# Swapping side chains in an antibody against an ArnR1-like protein

The target was an ArnR1-like winged helix-turn-helix domain-containing protein from Sulfolobaceae, and the binder was an antibody Fv.

Target sequence: MMSNMGIRRERIEIIYIILNGCKEGSKKTKLMYSSGLNYQVFMRYISELENLGLIKFENGSYFLTEKGEKTLELITEYMKTRNRLMEMRRYLSELLKS

Starting binder: VH: EVKLVESGEGLVKPGGSLKLSCAASGFTFSVYPMSWVRQTPEKRLDWVAYITGLGSNTYYADTVKGRFTISRDNARNTLYLQMSSLKSEDTAMYYCTRIDNRIFYYYMDVWGTGTTVTVSS VL: DIVMTQSQKFMSTSVGDRVSVTCKASQNVFSYLAWYQQKSGQSPKVVIYSVSSRHSGVPDRFTGSGSGTDFTLTISNVQSEDLAEYFCHQDYNFPETFGGGTKLEIK

All structures and outcomes here were predicted by computation, not measured in experiments. Binder residues carry H: for the heavy chain or L: for the light chain, and unprefixed residues belong to the target. Numbering runs sequentially along each chain.

The site was largely helical and rich in charged residues. Among the heavy-chain loops, CDR-H1 met K23, E24 and E69, CDR-H2 gathered around E73, and CDR-H3 stretched from E13 and Y16 to E87. The light chain covered the region from K80 to Y91. Each candidate was compared with the parent sequence, the best design up to that point.

## 1. L:Y32R

With L:Y32R, the binder was predicted to bind the target far less readily. In CDR-L1, the tyrosine had hydrogen-bonded to N83 and the R84 backbone while resting against R84. The variant could not be docked reliably. Arginine removed the ring and put a positive charge near K80 and R84, and either change could have hurt.

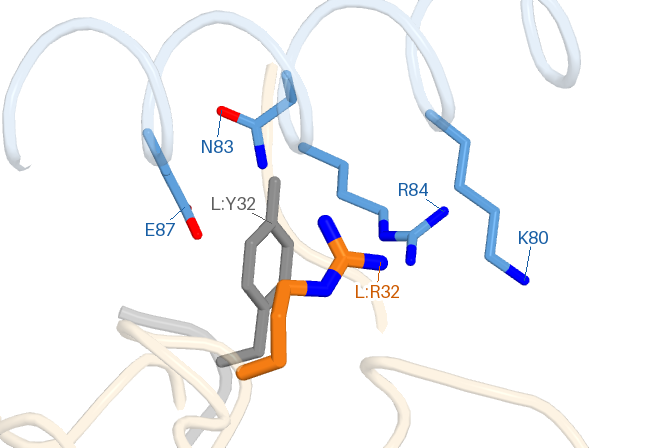
L:Y32R near K80, N83, R84 and E87, with the old side chain gray, the new one orange and target residues blue. In every panel, a dashed line is a polar contact in that particular model; the text follows the consensus of the predictions, so the two can differ.

## 2. L:F30V

Against the target, the L:F30V variant performed far worse in prediction than the parent sequence. This CDR-L1 phenylalanine had lain across E87, M88 and Y91. No dependable complex emerged with valine, which was probably too small to cover that patch.

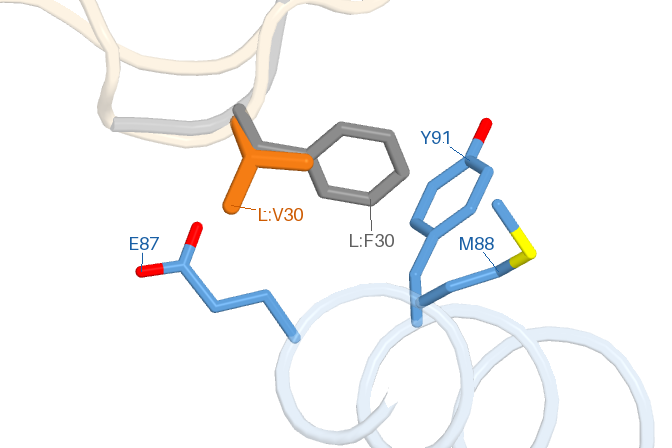
L:F30V beside E87, M88 and Y91, with the variant laid onto the earlier design's pose.

## 3. H:T28K

Once H:T28K was introduced, binding was expected to increase. The CDR-H1 threonine had hydrogen-bonded to E24 and the K23 backbone. Lysine gave up those side-chain bonds, kept the bond from its own backbone to E24, and formed a salt bridge with E69. A long, positive side chain apparently suited this acidic edge, and the swap entered the parent sequence.

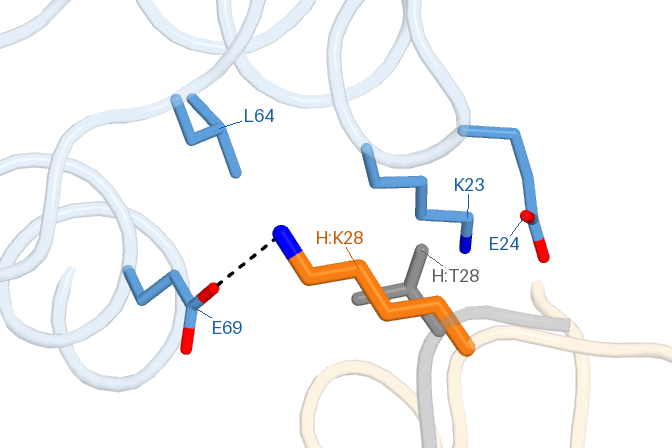
H:T28K with K23, E24, L64 and E69.

## 4. H:G53K + H:Y106E

H:G53K + H:Y106E was expected to lower affinity sharply. The CDR-H2 glycine had bonded to E73 through its backbone, and the CDR-H3 tyrosine had leaned on T76 and K80. Although both new charges looked complementary to nearby target residues, the binder's placement became uncertain. Crowding at the glycine or loss of the ring could have been responsible.

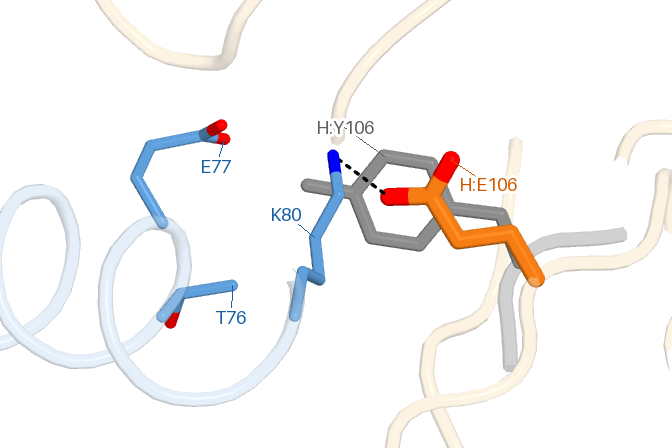
H:Y106E with T76, E77 and K80.

## 5. H:I99D

Carrying H:I99D, the binder was predicted to bind less readily. Neither residue at this CDR-H3 position made lasting contact with the target. However, the H:I103 backbone lost its hydrogen bond to Y16, while H:Y105 gained contact with N83. Replacing a hydrophobic residue with a charged one may have shifted the loop.

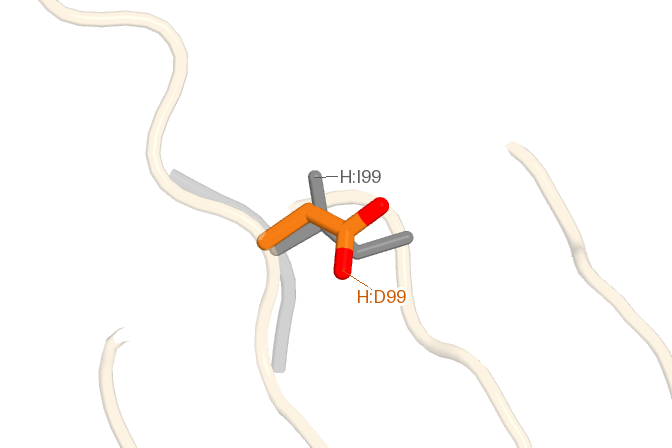
H:I99D, with no target residue close enough to be drawn.

## 6. H:K28T + L:V51T

The H:K28T + L:V51T variant fared far worse in prediction, and its binding position was left unresolved. Reverting to threonine removed the lysine that bridged to E69, while the CDR-L2 valine had made no consistent target contact. Because the starting design had docked with H:T28, the reversion alone seemed unlikely to explain so large a drop, which suggested an indirect effect of L:V51T.

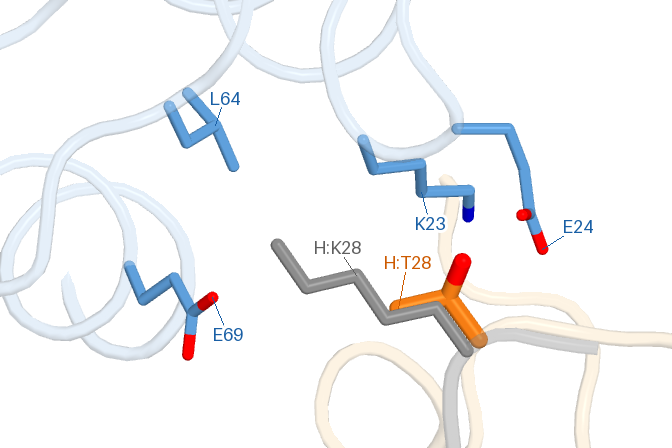
H:K28T near K23, E24, L64 and E69, with the variant laid onto the earlier design's pose.

## 7. L:N28Q

After L:N28Q, binding was expected to stay about level. Both asparagine and the longer glutamine only grazed Y91 from CDR-L1, so lengthening the amide seemed to add nothing. The parent sequence kept its asparagine.

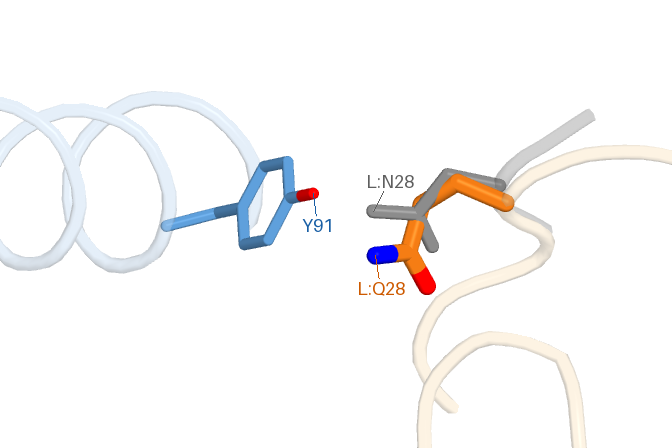
L:N28Q next to Y91.

## 8. H:F104S

H:F104S was expected to lower affinity. The CDR-H3 phenylalanine had nestled among E13, Y16, M79 and N83. Serine still touched M79 and hydrogen-bonded to N83, but it no longer reached E13 or Y16, and the H:I103 backbone bond to Y16 disappeared. A new polar bond apparently could not replace the ring's broad contact.

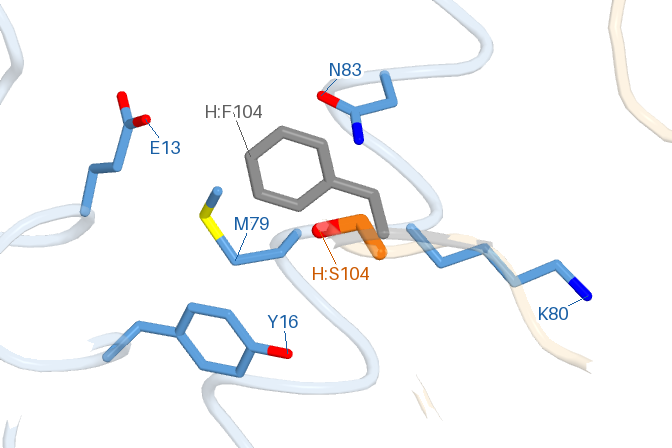
H:F104S among E13, Y16, M79, K80 and N83.

## 9. L:F30I

With L:F30I, the binder was predicted to bind much less readily. Like valine, isoleucine yielded no trustworthy complex. Being hydrophobic was evidently insufficient over E87, M88 and Y91, where these branched side chains lacked phenylalanine's reach and flat face.

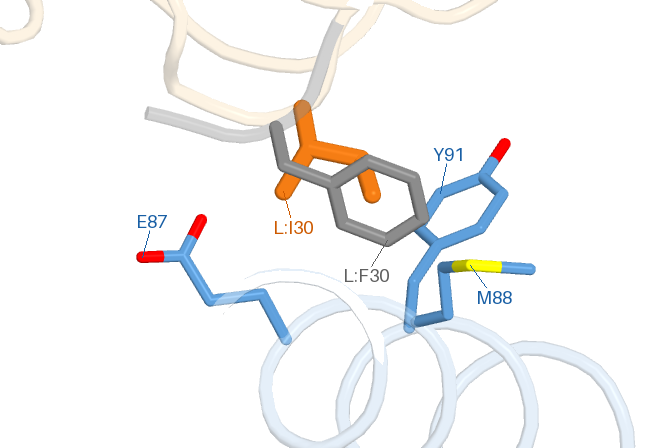
L:F30I with E87, M88 and Y91.

## 10. H:V31H

Against the target, the H:V31H variant was computed to perform far worse than the parent sequence. The CDR-H1 valine had sat against K23 and E69. No reliable arrangement was found for histidine, whose larger, polar ring may not have fitted there.

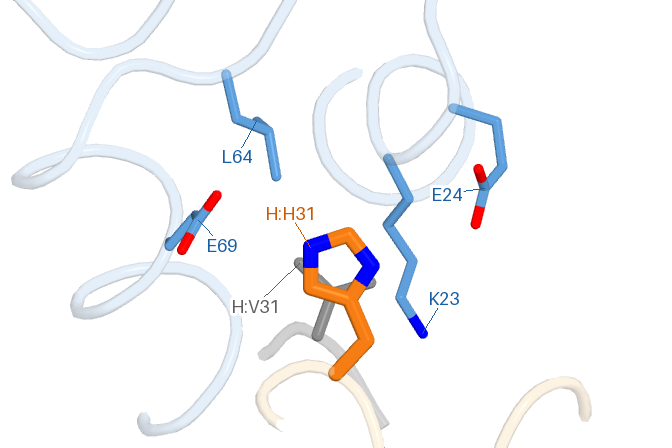
H:V31H near K23, E24, L64 and E69.

## 11. L:Y32L

Once L:Y32L was made, binding was expected to decrease. Leucine only brushed N83 and R84, lacking tyrosine's hydrogen bonds, and the neighboring L:S31 lost its backbone bond to E87. CDR-H2 picked up contacts with E73 and E77, but these apparently did not compensate.

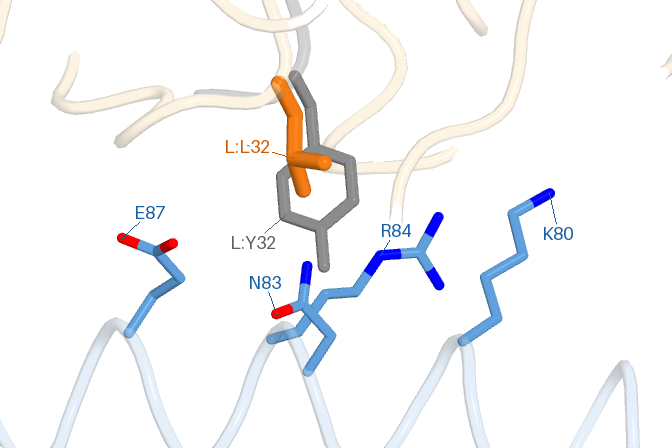
L:Y32L with K80, N83, R84 and E87.

## 12. H:L54A

H:L54A was expected to lower affinity greatly. This CDR-H2 leucine had rested against E69, K70 and E73, with its backbone bonded to E73. The alanine variant could not be placed with confidence. Charged side chains have nonpolar stems, and leucine probably covered these in a way that a methyl group could not.

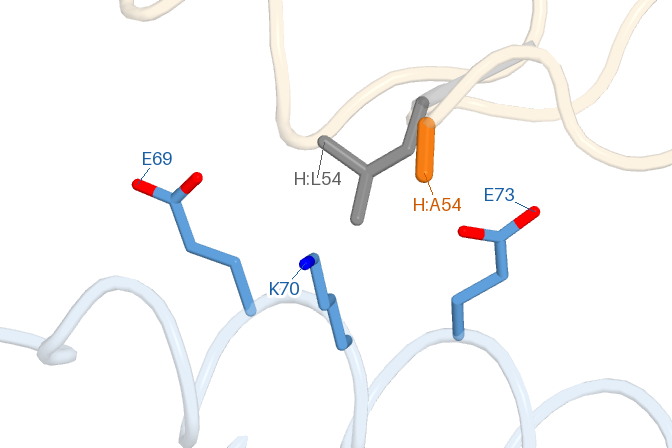
H:L54A beside E69, K70 and E73.

## 13. H:F104Y + H:Y106F

Carrying H:F104Y + H:Y106F, the binder was predicted to bind more readily. H:Y104 stayed against Y16, M79 and N83 and added a hydrogen bond to E13, while H:F106 kept the contact with T76 and K80. Elsewhere, H:Y105 gained a bond to N83, H:Y32 settled against E24, and H:Y50 lost its bond to E77. Keeping both rings while offering E13 a hydroxyl plausibly helped, though neither swap was tested alone. Both entered the parent sequence.

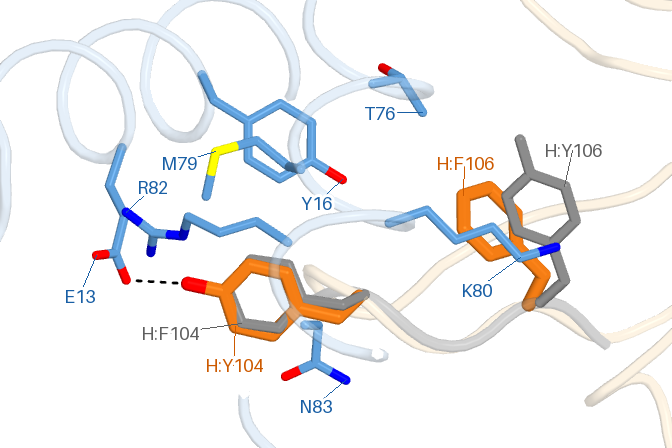
H:F104Y + H:Y106F with E13, Y16, T76, M79, K80, R82 and N83.

## 14. H:G55K + L:F30W

The H:G55K + L:F30W variant performed far worse in prediction than the parent sequence. In CDR-H2, lysine skimmed E73 just as glycine had. Tryptophan covered E87, M88 and Y91 as phenylalanine had, and H:L54 gained contact with E69. These contacts did not explain the drop, and neither swap could be singled out.

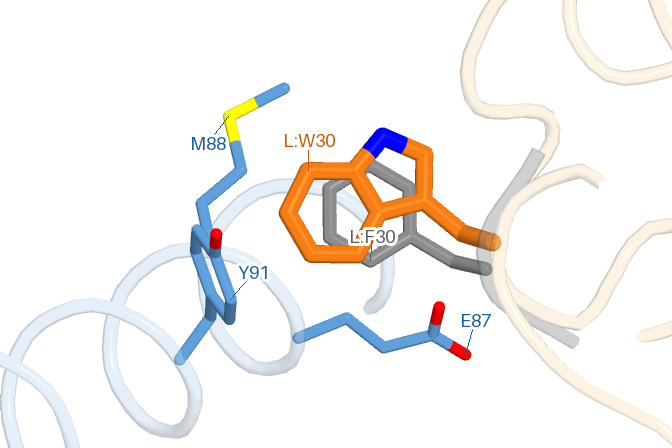
L:F30W against E87, M88 and Y91.

## 15. L:Y32H

After L:Y32H, binding was expected to decrease. Histidine touched and hydrogen-bonded to E87 instead of holding N83 and R84. H:Y105 lost its bonds to N83 and E87, and L:S31 lost its backbone bond to E87. Together with arginine and leucine, this suggested that the position needed tyrosine's combination of a ring and a far-reaching hydroxyl.

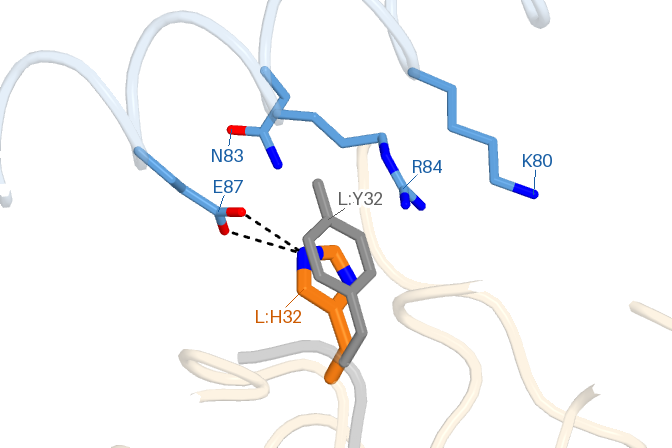
L:Y32H near K80, N83, R84 and E87.

## 16. L:N28L

L:N28L was expected to raise affinity. Leucine lay against Y91, which asparagine and glutamine had only grazed. A nonpolar side chain probably suited the aromatic ring better than either amide, extending the patch already covered by L:F30. The swap was carried forward.

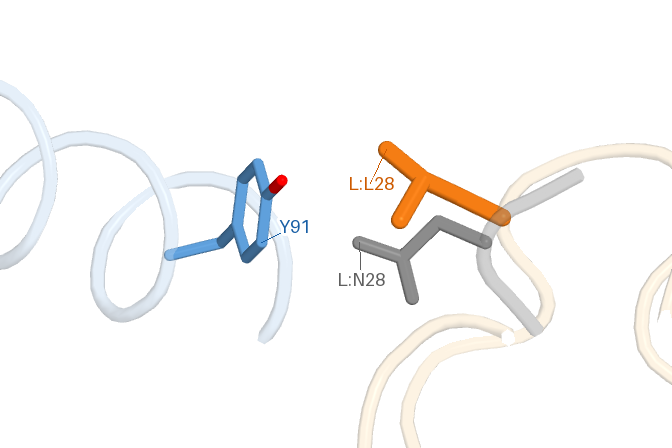
L:N28L next to Y91.

## 17. H:G55L

With H:G55L, the binder was predicted to bind less readily. Unlike glycine, leucine pressed against K70, E73 and L74, and its backbone bonded to E73. H:N101 gained contacts with Y16 and T76, and L:D91 bridged to K80. However, H:L54 no longer leaned on E73, H:S56 lost its bond to E73, and the salt bridge from H:D100 to K23 broke. The added bulk seemed to displace more useful interactions.

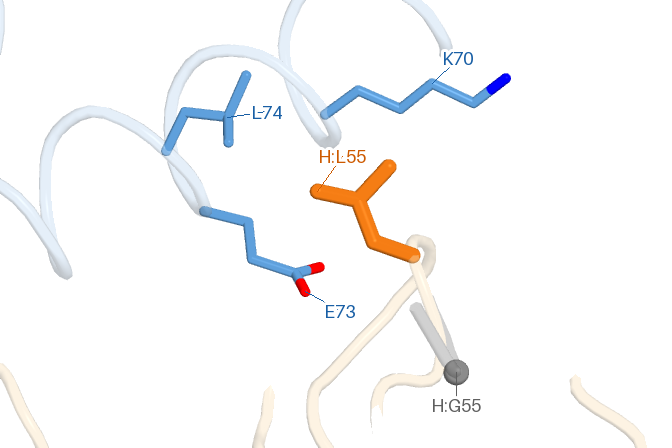
H:G55L with K70, E73 and L74, with the old binder laid onto the new pose.

## 18. H:N101E

Against the target, the H:N101E variant was computed to perform worse than the parent sequence. The CDR-H3 asparagine had hydrogen-bonded to Y16 and K23. Glutamate bonded to Y16 and lay against it, but formed no salt bridge with K23. H:Y104 gained contact with E13 and Y16, while H:I103 lost both its backbone bond and its packing with Y16. The longer, charged side chain may have unsettled the loop.

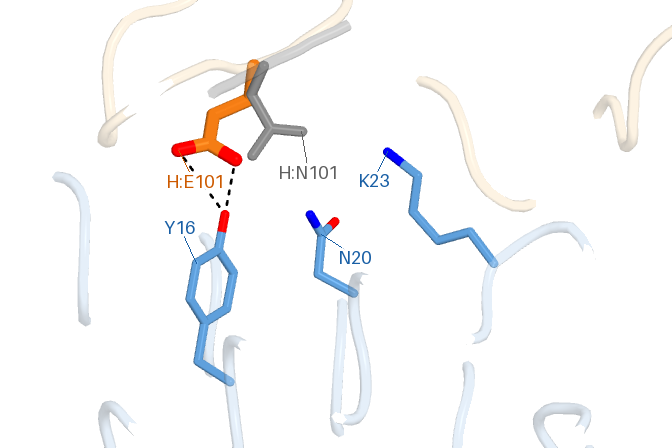
H:N101E near Y16, N20 and K23.

## The final design

The best design was candidate 16, carrying H:T28K + H:F104Y + H:Y106F + L:N28L. It was predicted to bind far better than the starting design, and its interface was modelled with confidence.

Final binder: VH: EVKLVESGEGLVKPGGSLKLSCAASGFKFSVYPMSWVRQTPEKRLDWVAYITGLGSNTYYADTVKGRFTISRDNARNTLYLQMSSLKSEDTAMYYCTRIDNRIYYFYMDVWGTGTTVTVSS VL: DIVMTQSQKFMSTSVGDRVSVTCKASQLVFSYLAWYQQKSGQSPKVVIYSVSSRHSGVPDRFTGSGSGTDFTLTISNVQSEDLAEYFCHQDYNFPETFGGGTKLEIK

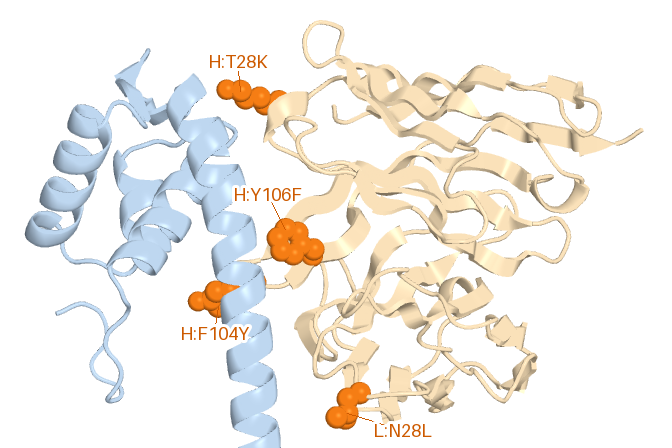
The final complex, with the target pale blue, the binder pale orange and side chains that differ from the start as orange spheres.

## What this target wants from a binder

The predictions favored aromatic rings along the helix running from T76 to Y91. These were phenylalanine at L:30 over E87, M88 and Y91, tyrosine at L:32 against N83 and R84, and the pairing of H:Y104 near E13 and M79 with H:F106 against T76 and K80. Nonpolar L:L28 extended the coverage of Y91.

Around K23 and the acidic residues E24, E69 and E73, they favored lysine at H:28, a compact valine at H:31, leucine at H:54, and retaining the glycine at H:55. The short, polar H:N101 suited Y16 and K23.

They disfavored shrinking the large contact residues, enlarging H:V31, and adding a charge merely because an opposite one lay nearby. Even H:I99, away from the target, was better kept hydrophobic. Each swap that cost the H:I103 backbone its bond to Y16 lowered predicted binding, so new contacts were worth weighing against what neighboring residues lost.